# Side-chain preferences of an antibody Fv against ribosomal protein uL23

The starting design was an antibody Fv, comprising heavy-chain (HC) and light-chain (LC) variable domains, modelled against large ribosomal subunit protein uL23 from the Terrabacteria group. All structures and binding outcomes described here were computed, and none was measured in an assay.

Target sequence: MASAYDIVLKPIITENTMDLAQAKKYTFKVAKDATRTQVKNAVEQAFEVEVAKVNIVNVNGKAKRLGRTAGRTAAYKKAIVTLTENSKTIEFFESL

Starting design: VH: QVQLVQSGAEVKKPGASVKVSCKASGYTFYDVIMHWVRQAPGQGLEWMGRINIYYGLIKYAPRLQDRVTMTRDTSTSTVYMELSSLRSEDTAVYYCARTWNYKYDYWGQGTTVTVSS VL: DVVMTQSPLSLPVTLGQPASISCKSSQSLVNGRGKTLLNWFQQRPGQSPRRLIYENSKRASGVPDRFSGSGSGTDFTLKISRVEAEDVGVYYCMQTAKDLDTFGQGTRLEIK

Computed backbone of the complex, before any changes:
Amino acid sequence: MASAYDIVLKPIITENTMDLAQAKKYTFKVAKDATRTQVKNAVEQAFEVEVAKVNIVNVNGKAKRLGRTAGRTAAYKKAIVTLTENSKTIEFFESL
Amino acid sequence: QVQLVQSGAEVKKPGASVKVSCKASGYTFYDVIMHWVRQAPGQGLEWMGRINIYYGLIKYAPRLQDRVTMTRDTSTSTVYMELSSLRSEDTAVYYCARTWNYKYDYWGQGTTVTVSS
Amino acid sequence: DVVMTQSPLSLPVTLGQPASISCKSSQSLVNGRGKTLLNWFQQRPGQSPRRLIYENSKRASGVPDRFSGSGSGTDFTLKISRVEAEDVGVYYCMQTAKDLDTFGQGTRLEIK
Repeated sequence: MASAYDIVLKPIITENTMDLAQAKKYTFKVAKDATRTQVKNAVEQAFEVEVAKVNIVNVNGKAKRLGRTAGRTAAYKKAIVTLTENSKTIEFFESL
Repeated sequence: QVQLVQSGAEVKKPGASVKVSCKASGYTFYDVIMHWVRQAPGQGLEWMGRINIYYGLIKYAPRLQDRVTMTRDTSTSTVYMELSSLRSEDTAVYYCARTWNYKYDYWGQGTTVTVSS
Repeated sequence: DVVMTQSPLSLPVTLGQPASISCKSSQSLVNGRGKTLLNWFQQRPGQSPRRLIYENSKRASGVPDRFSGSGSGTDFTLKISRVEAEDVGVYYCMQTAKDLDTFGQGTRLEIK
């Protein structure tokens, strides 16, 4: 049985994702094989929230130079999770 | 057996800070939310905030957010609550409590904090 | 913020008689899954709160069946069918339906 933490790996916190959070849209790095349903269930379990929808984004690796050779950063999957109007919220301001 | 064991009683002067710990034992999972709740002498219960232990994401009660800081150490299953700029009205018993599926199922024994001028 | 209002605030009861405690919320406590997220806690003198009722009407494990919860929407009731000496303490309603968890003021139950 996969735990929520095997599906939802970490929050993605940027200026853009913080703007989305004001509209109850939260962005997470998720497991490469995660489905929309798995992400929904994991977020609801981990944060005690109600999810309206999940949008999956597959992010391709980026080209980079390693000395005299070219390489790529790792591809990853992210999810944009939209909560219902009446849900509790998720705060992206972590404790210090 | 799940236990939430809190640090011992504290006596503080106004303007100081206090940091209370809450150590979870009897399990190693991280899929709960930890809450802090306080109770002034002869008064009711006041919710102070919650922390998702795994991700370290916190919601503070707005009335306290300028003075309260919650942290955790996942390697020891311990959460901390720090309250700064203490006043006499902060004299209270401070509880940690956990939720699973919106249900408060275990409470710590409480930590008495006395702020005397 | 959801305001939780309890009445009465003090409840003297004769041993063996029923007791009833009211709790009113300023907003509906029904979530998007149809659950009513209203809880009742008992705090005996000198002790941590103990969960009695969750989801409005479900008794927590180990809670005697003389305790029952009922109500709907914004109006809720905790009943004790026959008060026993160990029931002395303060009773709180509390909601977990909205962003901030909030408690009622408490009802102090005592044997007269």

Residues were numbered sequentially along each chain, and those without an HC or LC label belong to the target.

HC CDR-H1 and CDR-H2 lay against the helical residues Y5 and F47, with CDR-H2 extending along the target's C-terminal loop to S95. CDR-H3 formed hydrogen bonds around E48. LC CDR-L1 met E44 and E50, while CDR-L3 engaged K88 and T89. Each mutant was compared with the parent, meaning the best design at that point.

## 1. HC L57I

The HC L57I mutant was predicted to be affinity-neutral, and the parent was kept. Leucine had rested against F47, F92 and E94; isoleucine retained both phenylalanines and exchanged E94 for I90. HC G56, HC I58 and HC M70 lost their contacts with S95. Either aliphatic side chain apparently suited this hydrophobic patch.

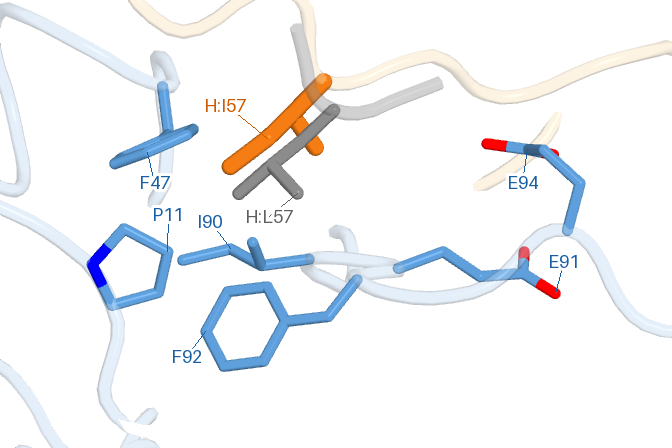
HC L57I beside target F47, I90, F92 and E94, with the old side chain gray, the new one orange and target residues blue. Only one of the repeated predictions is pictured each time, with dashes for its possible hydrogen bonds; the text goes by what most predictions agree on, which may be fewer bonds.

## 2. HC Y55R

With HC Y55R, the binder was expected to bind far less tightly, and the swap was discarded. The CDR-H2 tyrosine had nestled among Y5, V8, K10 and F47 while hydrogen-bonding to the V8 backbone. The arginine mutant could not be placed reliably. A flexible, charged side chain was probably a poor substitute for a ring in these largely nonpolar surroundings.

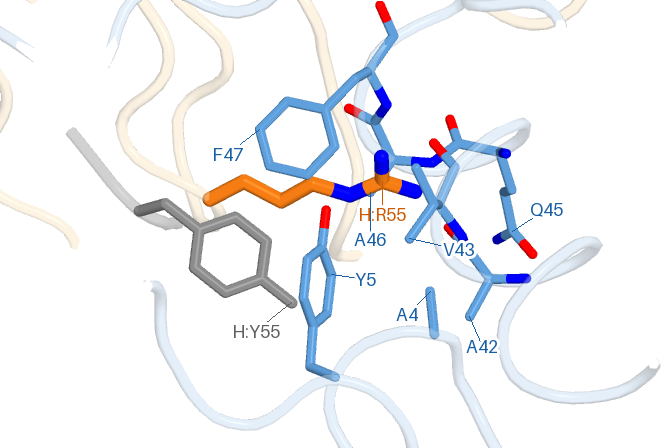
HC Y55R overlaid on the parent's pose, near target Y5, A46 and F47.

## 3. HC Y55N

Swapping in HC Y55N was predicted to leave a much weaker binder, so the tyrosine stayed. No dependable binding geometry emerged. Asparagine can form hydrogen bonds, but it presumably lacked both the reach to meet the V8 backbone and the surface to cover Y5 and F47.

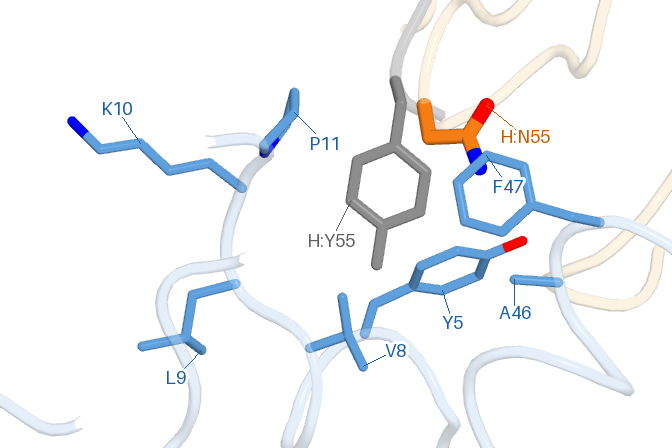
HC Y55N overlaid on the parent's pose, among target Y5, V8, K10 and F47.

## 4. HC D31H

In the modelled complex, HC D31H was an affinity-enhancing change, and this mutant became the parent. Both the old and new CDR-H1 residues lay against Y5, although HC Y30 ceased to pack there after the swap. An imidazole ring may have made a better neighbour for the target's tyrosine than a carboxylate, which is costly to strip of water.

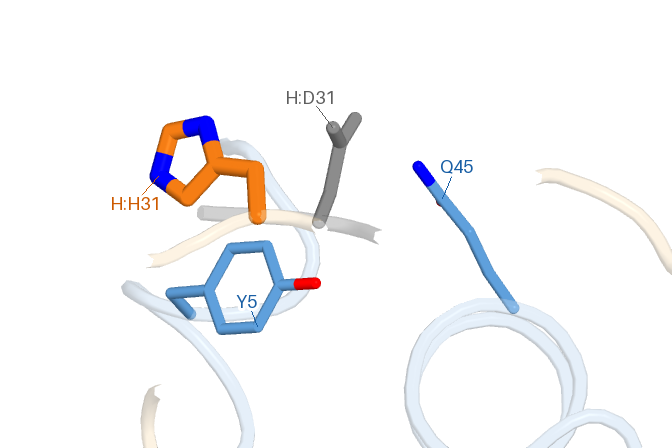
HC D31H with target Y5 and Q45.

## 5. LC A97L

Provided LC A97L was present, the binder's hold was predicted to tighten, and the swap was carried forward. Alanine in CDR-L3 had only grazed N86, whereas leucine brushed N86, S87 and K88. HC Y102 moved a hydrogen bond from the E48 backbone to that of E44 and stopped packing against K88, which also lost its bond to the LC K98 backbone. Leucine may have covered the loop better, but such light contacts did not clearly explain the gain.

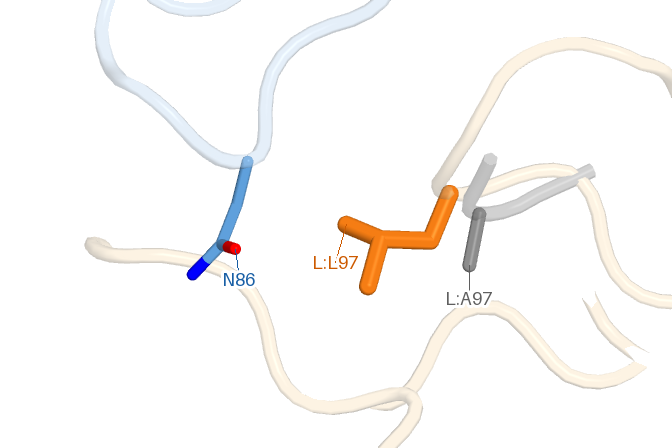
LC A97L beside target N86.

## 6. HC V32I and HC I58D

Predicted affinity for HC V32I with HC I58D was severely compromised, and neither swap was kept. HC position 32 remained at the fringe of Y5, while HC position 58 shifted its packing from S95 to F93. HC Y55 lost its packing against V8 and K10, and HC L57 against P11. A new HC Y30 backbone bond to Y5 and a salt bridge from LC R33 to E50 did not compensate. Disturbed CDR-H2 packing was a plausible cause, though neither swap could be blamed alone.

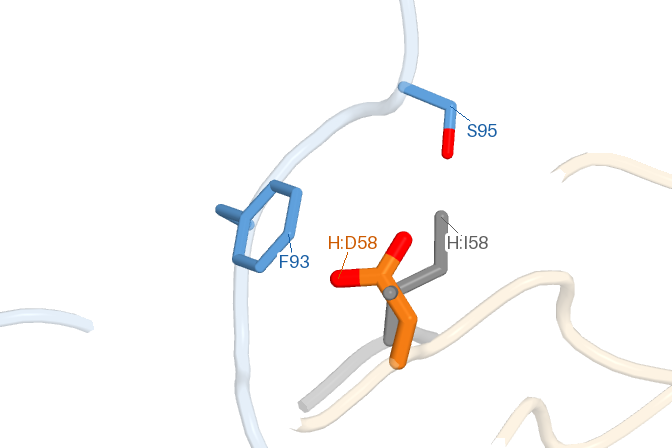
HC I58D with target F93 and S95.

## 7. HC N52D

The HC N52D mutant was computed to be strongly affinity-reducing and was set aside. Asparagine had hydrogen-bonded to the A46 backbone and leaned on F47; with aspartate, the binder's position became uncertain. The two residues are similar in shape, so the likely difficulty was a negative charge beside a backbone carbonyl and an aromatic ring.

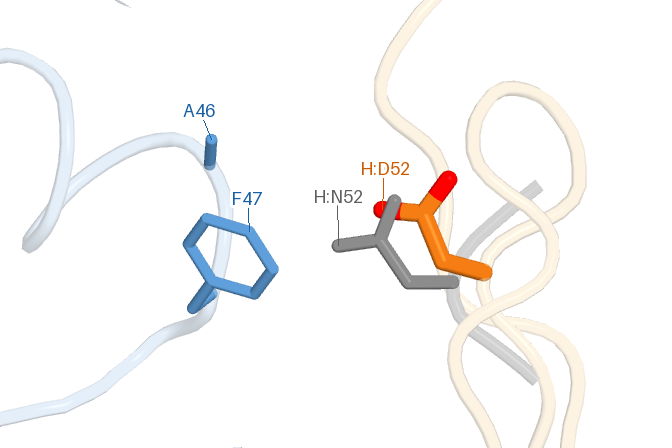
HC N52D overlaid on the parent's pose, beside target A46 and F47.

## 8. HC R50Y and LC K98R

With HC R50Y and LC K98R, the binder was expected to bind much less tightly, leaving the parent in place. The tyrosine removed a positive charge near K88, but replaced a hydrogen bond to the T89 backbone with packing against T89. LC K98 had hydrogen-bonded and packed with N86, whereas LC R98 formed a salt bridge with E50. The whole binder also sat differently, so the loss could not be traced to either swap.

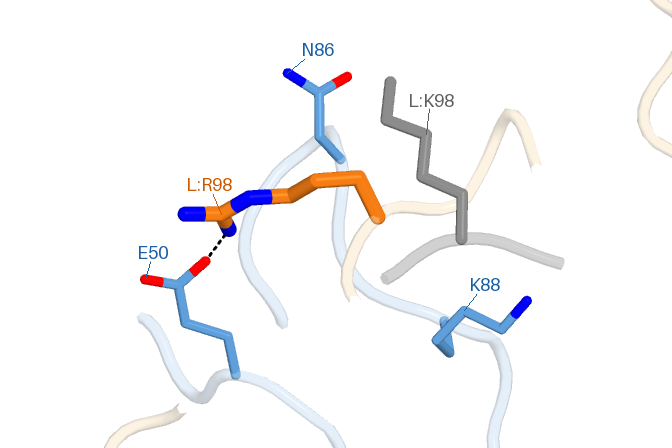
LC K98R with target E50, N86 and K88.

## 9. HC Y30T and HC V32H

Swapping in HC Y30T and HC V32H was predicted to give a stronger binder, and both entered the parent. HC Y30 had made no persistent contact, and threonine only skimmed Y5, as did both residues at HC position 32. Between them, however, HC H31 gained a backbone hydrogen bond to Y5. HC Y102 returned its bond from the E44 backbone to that of E48, and HC Y55 lost packing against P11. The pair may have helped indirectly by seating CDR-H1 better, but their contributions were not separated.

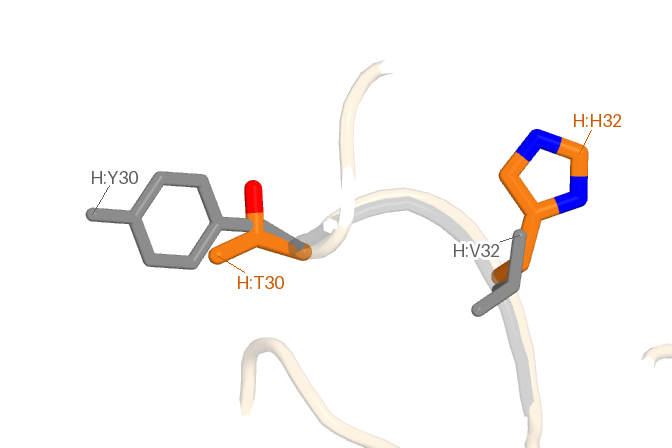
HC Y30T and HC V32H, with no target residue near enough to be drawn.

## 10. HC R50S and LC K98A

In the modelled complex, HC R50S with LC K98A was an affinity-neutral change and was not retained. Serine gave up both the T89 backbone bond and the like-charge approach to K88. Alanine lost the N86 contacts but bonded to K88 through its backbone. HC K59 traded its E91 salt bridge for a bond to the T89 backbone, while HC Y102 gained packing against K88 and LC D99 against T89. Losses and gains appeared to cancel.

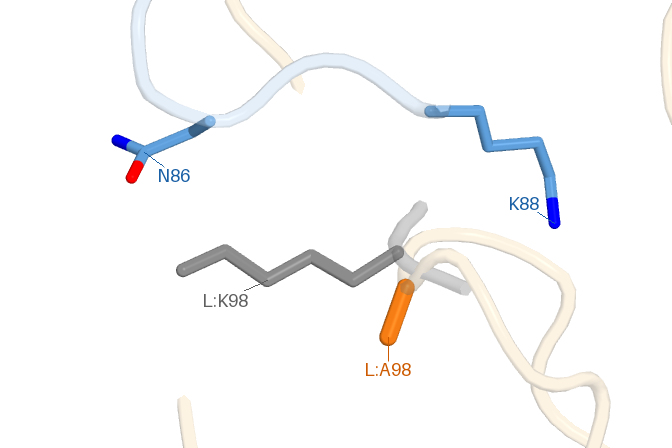
LC K98A beside target N86 and K88.

## 11. LC K98P and LC D101S

When LC K98P and LC D101S were present, the binder's hold was predicted to loosen greatly, and both were dropped. In the parent, LC K98 had engaged N86 and LC D101 had formed a salt bridge with K88. The mutant yielded no trustworthy pose. Serine could not supply the charge pair, and proline may have distorted CDR-L3; either or both could have been responsible.

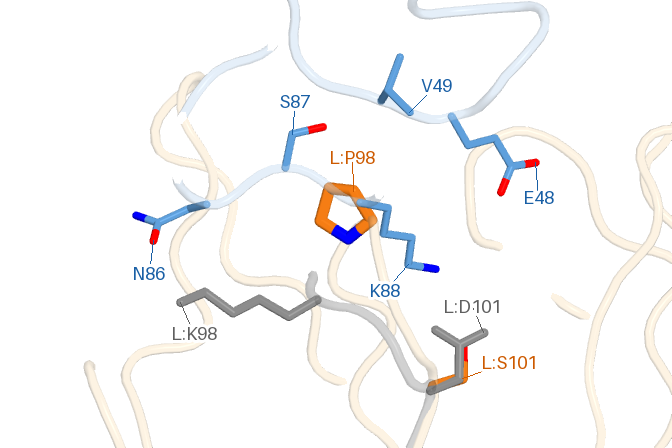
LC K98P and LC D101S overlaid on the parent's pose, near target N86, S87 and K88.

## 12. HC N52I and HC Y54R

Predicted affinity for HC N52I with HC Y54R was essentially unaltered, and the parent stood. Isoleucine kept contact with F47 but lost the A46 bond. Arginine lay against Y5, as tyrosine had, and added a bond to its backbone. HC R50 withdrew from K88 and T89, HC K59 exchanged its E91 salt bridge for a T89 backbone bond, and HC Y55 reached P11. The A46 bond thus seemed dispensable in this setting, supporting charge as the problem with HC N52D.

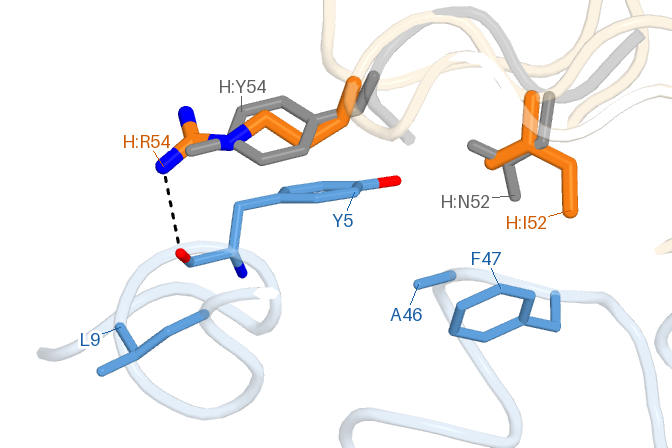
HC N52I and HC Y54R with target Y5, L9, A46 and F47.

## 13. HC T99P and LC D101E

The mutant carrying HC T99P and LC D101E was computed to be affinity-reducing and was not adopted. Threonine had hydrogen-bonded to E48, which proline scarcely reached. Glutamate preserved the K88 salt bridge and added packing there, and HC Y55 gained contact with P11. The missing E48 bond or a constrained CDR-H3 backbone offered possible explanations, although a cost from the longer acid could not be excluded.

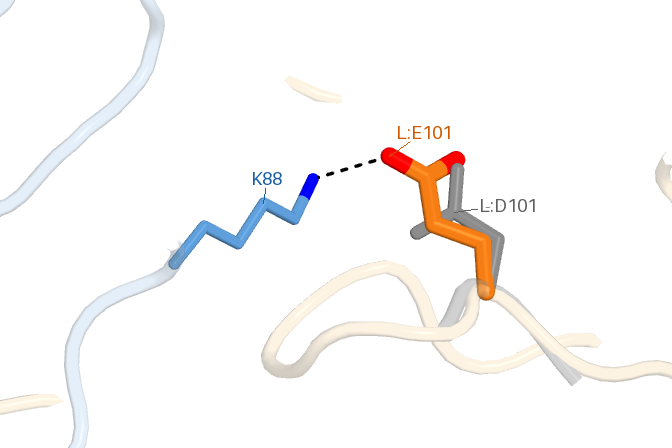
LC D101E beside target K88.

## 14. HC Y55V

With HC Y55V, the binder was expected to bind far less tightly, and the parent was retained. No credible pose remained in which to assess the former contacts with Y5, V8, K10 and F47. Alongside the arginine and asparagine results, this suggested that the site favored tyrosine's combination of a broad ring and a hydrogen-bonding group, which a small hydrophobic residue could not replace.

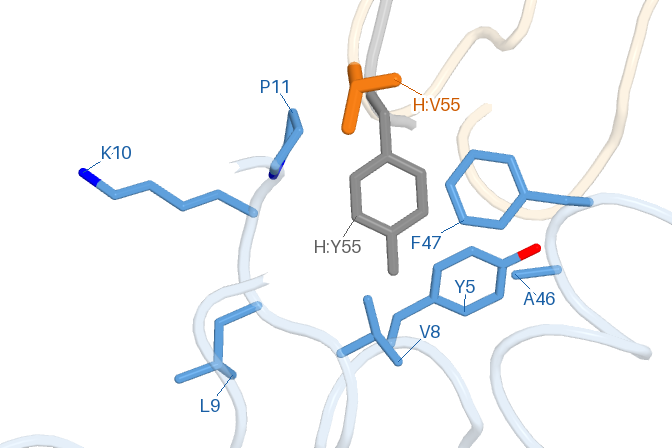
HC Y55V overlaid on the parent's pose, among target Y5, V8, K10 and F47.

## 15. HC Y54R

Swapping in HC Y54R alone was predicted to leave about as good a binder, and the swap was not carried forward. Arginine again preserved packing against Y5 and bonded to its backbone. HC Y55 gained P11 as a contact, while HC L57 lost E94. Unlike its neighbour, HC position 54 apparently needed no aromatic ring, perhaps because arginine offered Y5 a comparable surface.

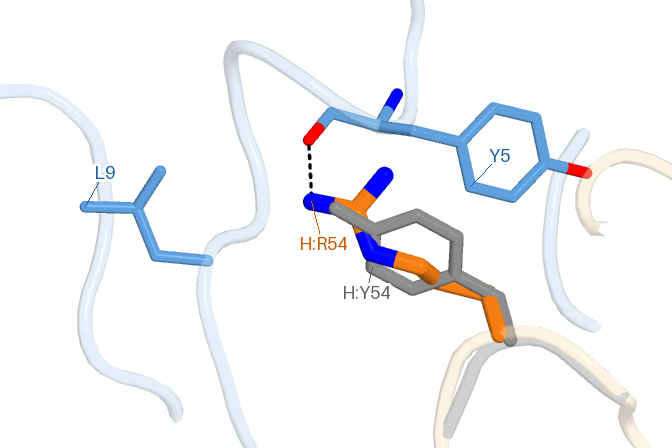
HC Y54R with target Y5 and L9.

## 16. HC W100E and LC G32S

In the modelled complex, HC W100E with LC G32S was an affinity-neutral change, and the parent remained. Tryptophan and glutamate alike made only marginal contact with E48. Serine kept glycine's backbone bond to E50 and added another through its hydroxyl. Meanwhile, backbone pairing of HC G56 with S95 and HC I58 with F93 disappeared, as did HC L57 packing against E94, possibly offsetting the new bond.

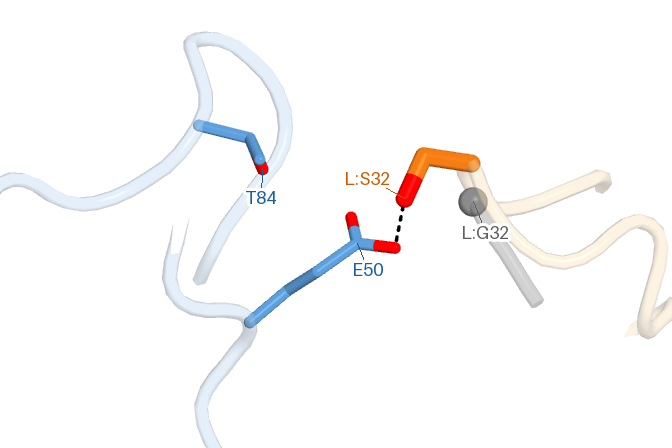
LC G32S with target E50 and T84.

## The resulting design and its interface

The best design was mutant 9, which combined HC Y30T, HC D31H, HC V32H and LC A97L. Its predicted binding was far better than that of the starting design, and its interface was modelled with confidence.

Final design: VH: QVQLVQSGAEVKKPGASVKVSCKASGYTFTHHIMHWVRQAPGQGLEWMGRINIYYGLIKYAPRLQDRVTMTRDTSTSTVYMELSSLRSEDTAVYYCARTWNYKYDYWGQGTTVTVSS VL: DVVMTQSPLSLPVTLGQPASISCKSSQSLVNGRGKTLLNWFQQRPGQSPRRLIYENSKRASGVPDRFSGSGSGTDFTLKISRVEAEDVGVYYCMQTLKDLDTFGQGTRLEIK

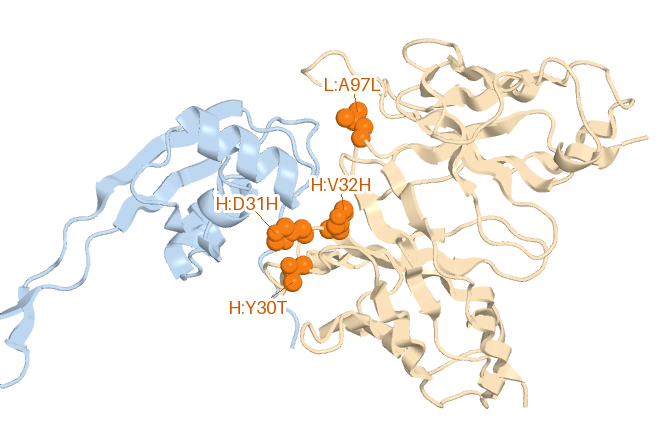
The whole final complex, with the target pale blue, the binder pale orange and side chains that differ from the start as orange spheres.

The predictions favored a binder that covered the target's nonpolar surface around Y5, F47 and F92. This called for tyrosine at HC 55, leucine or isoleucine at HC 57, and an uncharged residue at HC 52. Polar groups served the adjacent loops, with HC T99, HC N101 and HC Y102 bonding to E48 and an acid at LC 101 pairing with K88. The gains arose at the margins, from histidine at HC 31, the HC T30 and HC H32 pair, and leucine at LC 97. HC 54 accepted either tyrosine or arginine.

The predictions most clearly disfavored replacing HC Y55 or placing aspartate at HC 52. Paired swaps gave less specific warnings against aspartate at HC 58, proline at HC 99 or LC 98, removal of the LC 101 acid, and HC R50Y combined with LC K98R. An added hydrogen bond or salt bridge did not reliably improve predicted binding; the favored designs preserved the central packing and refined the loops around it.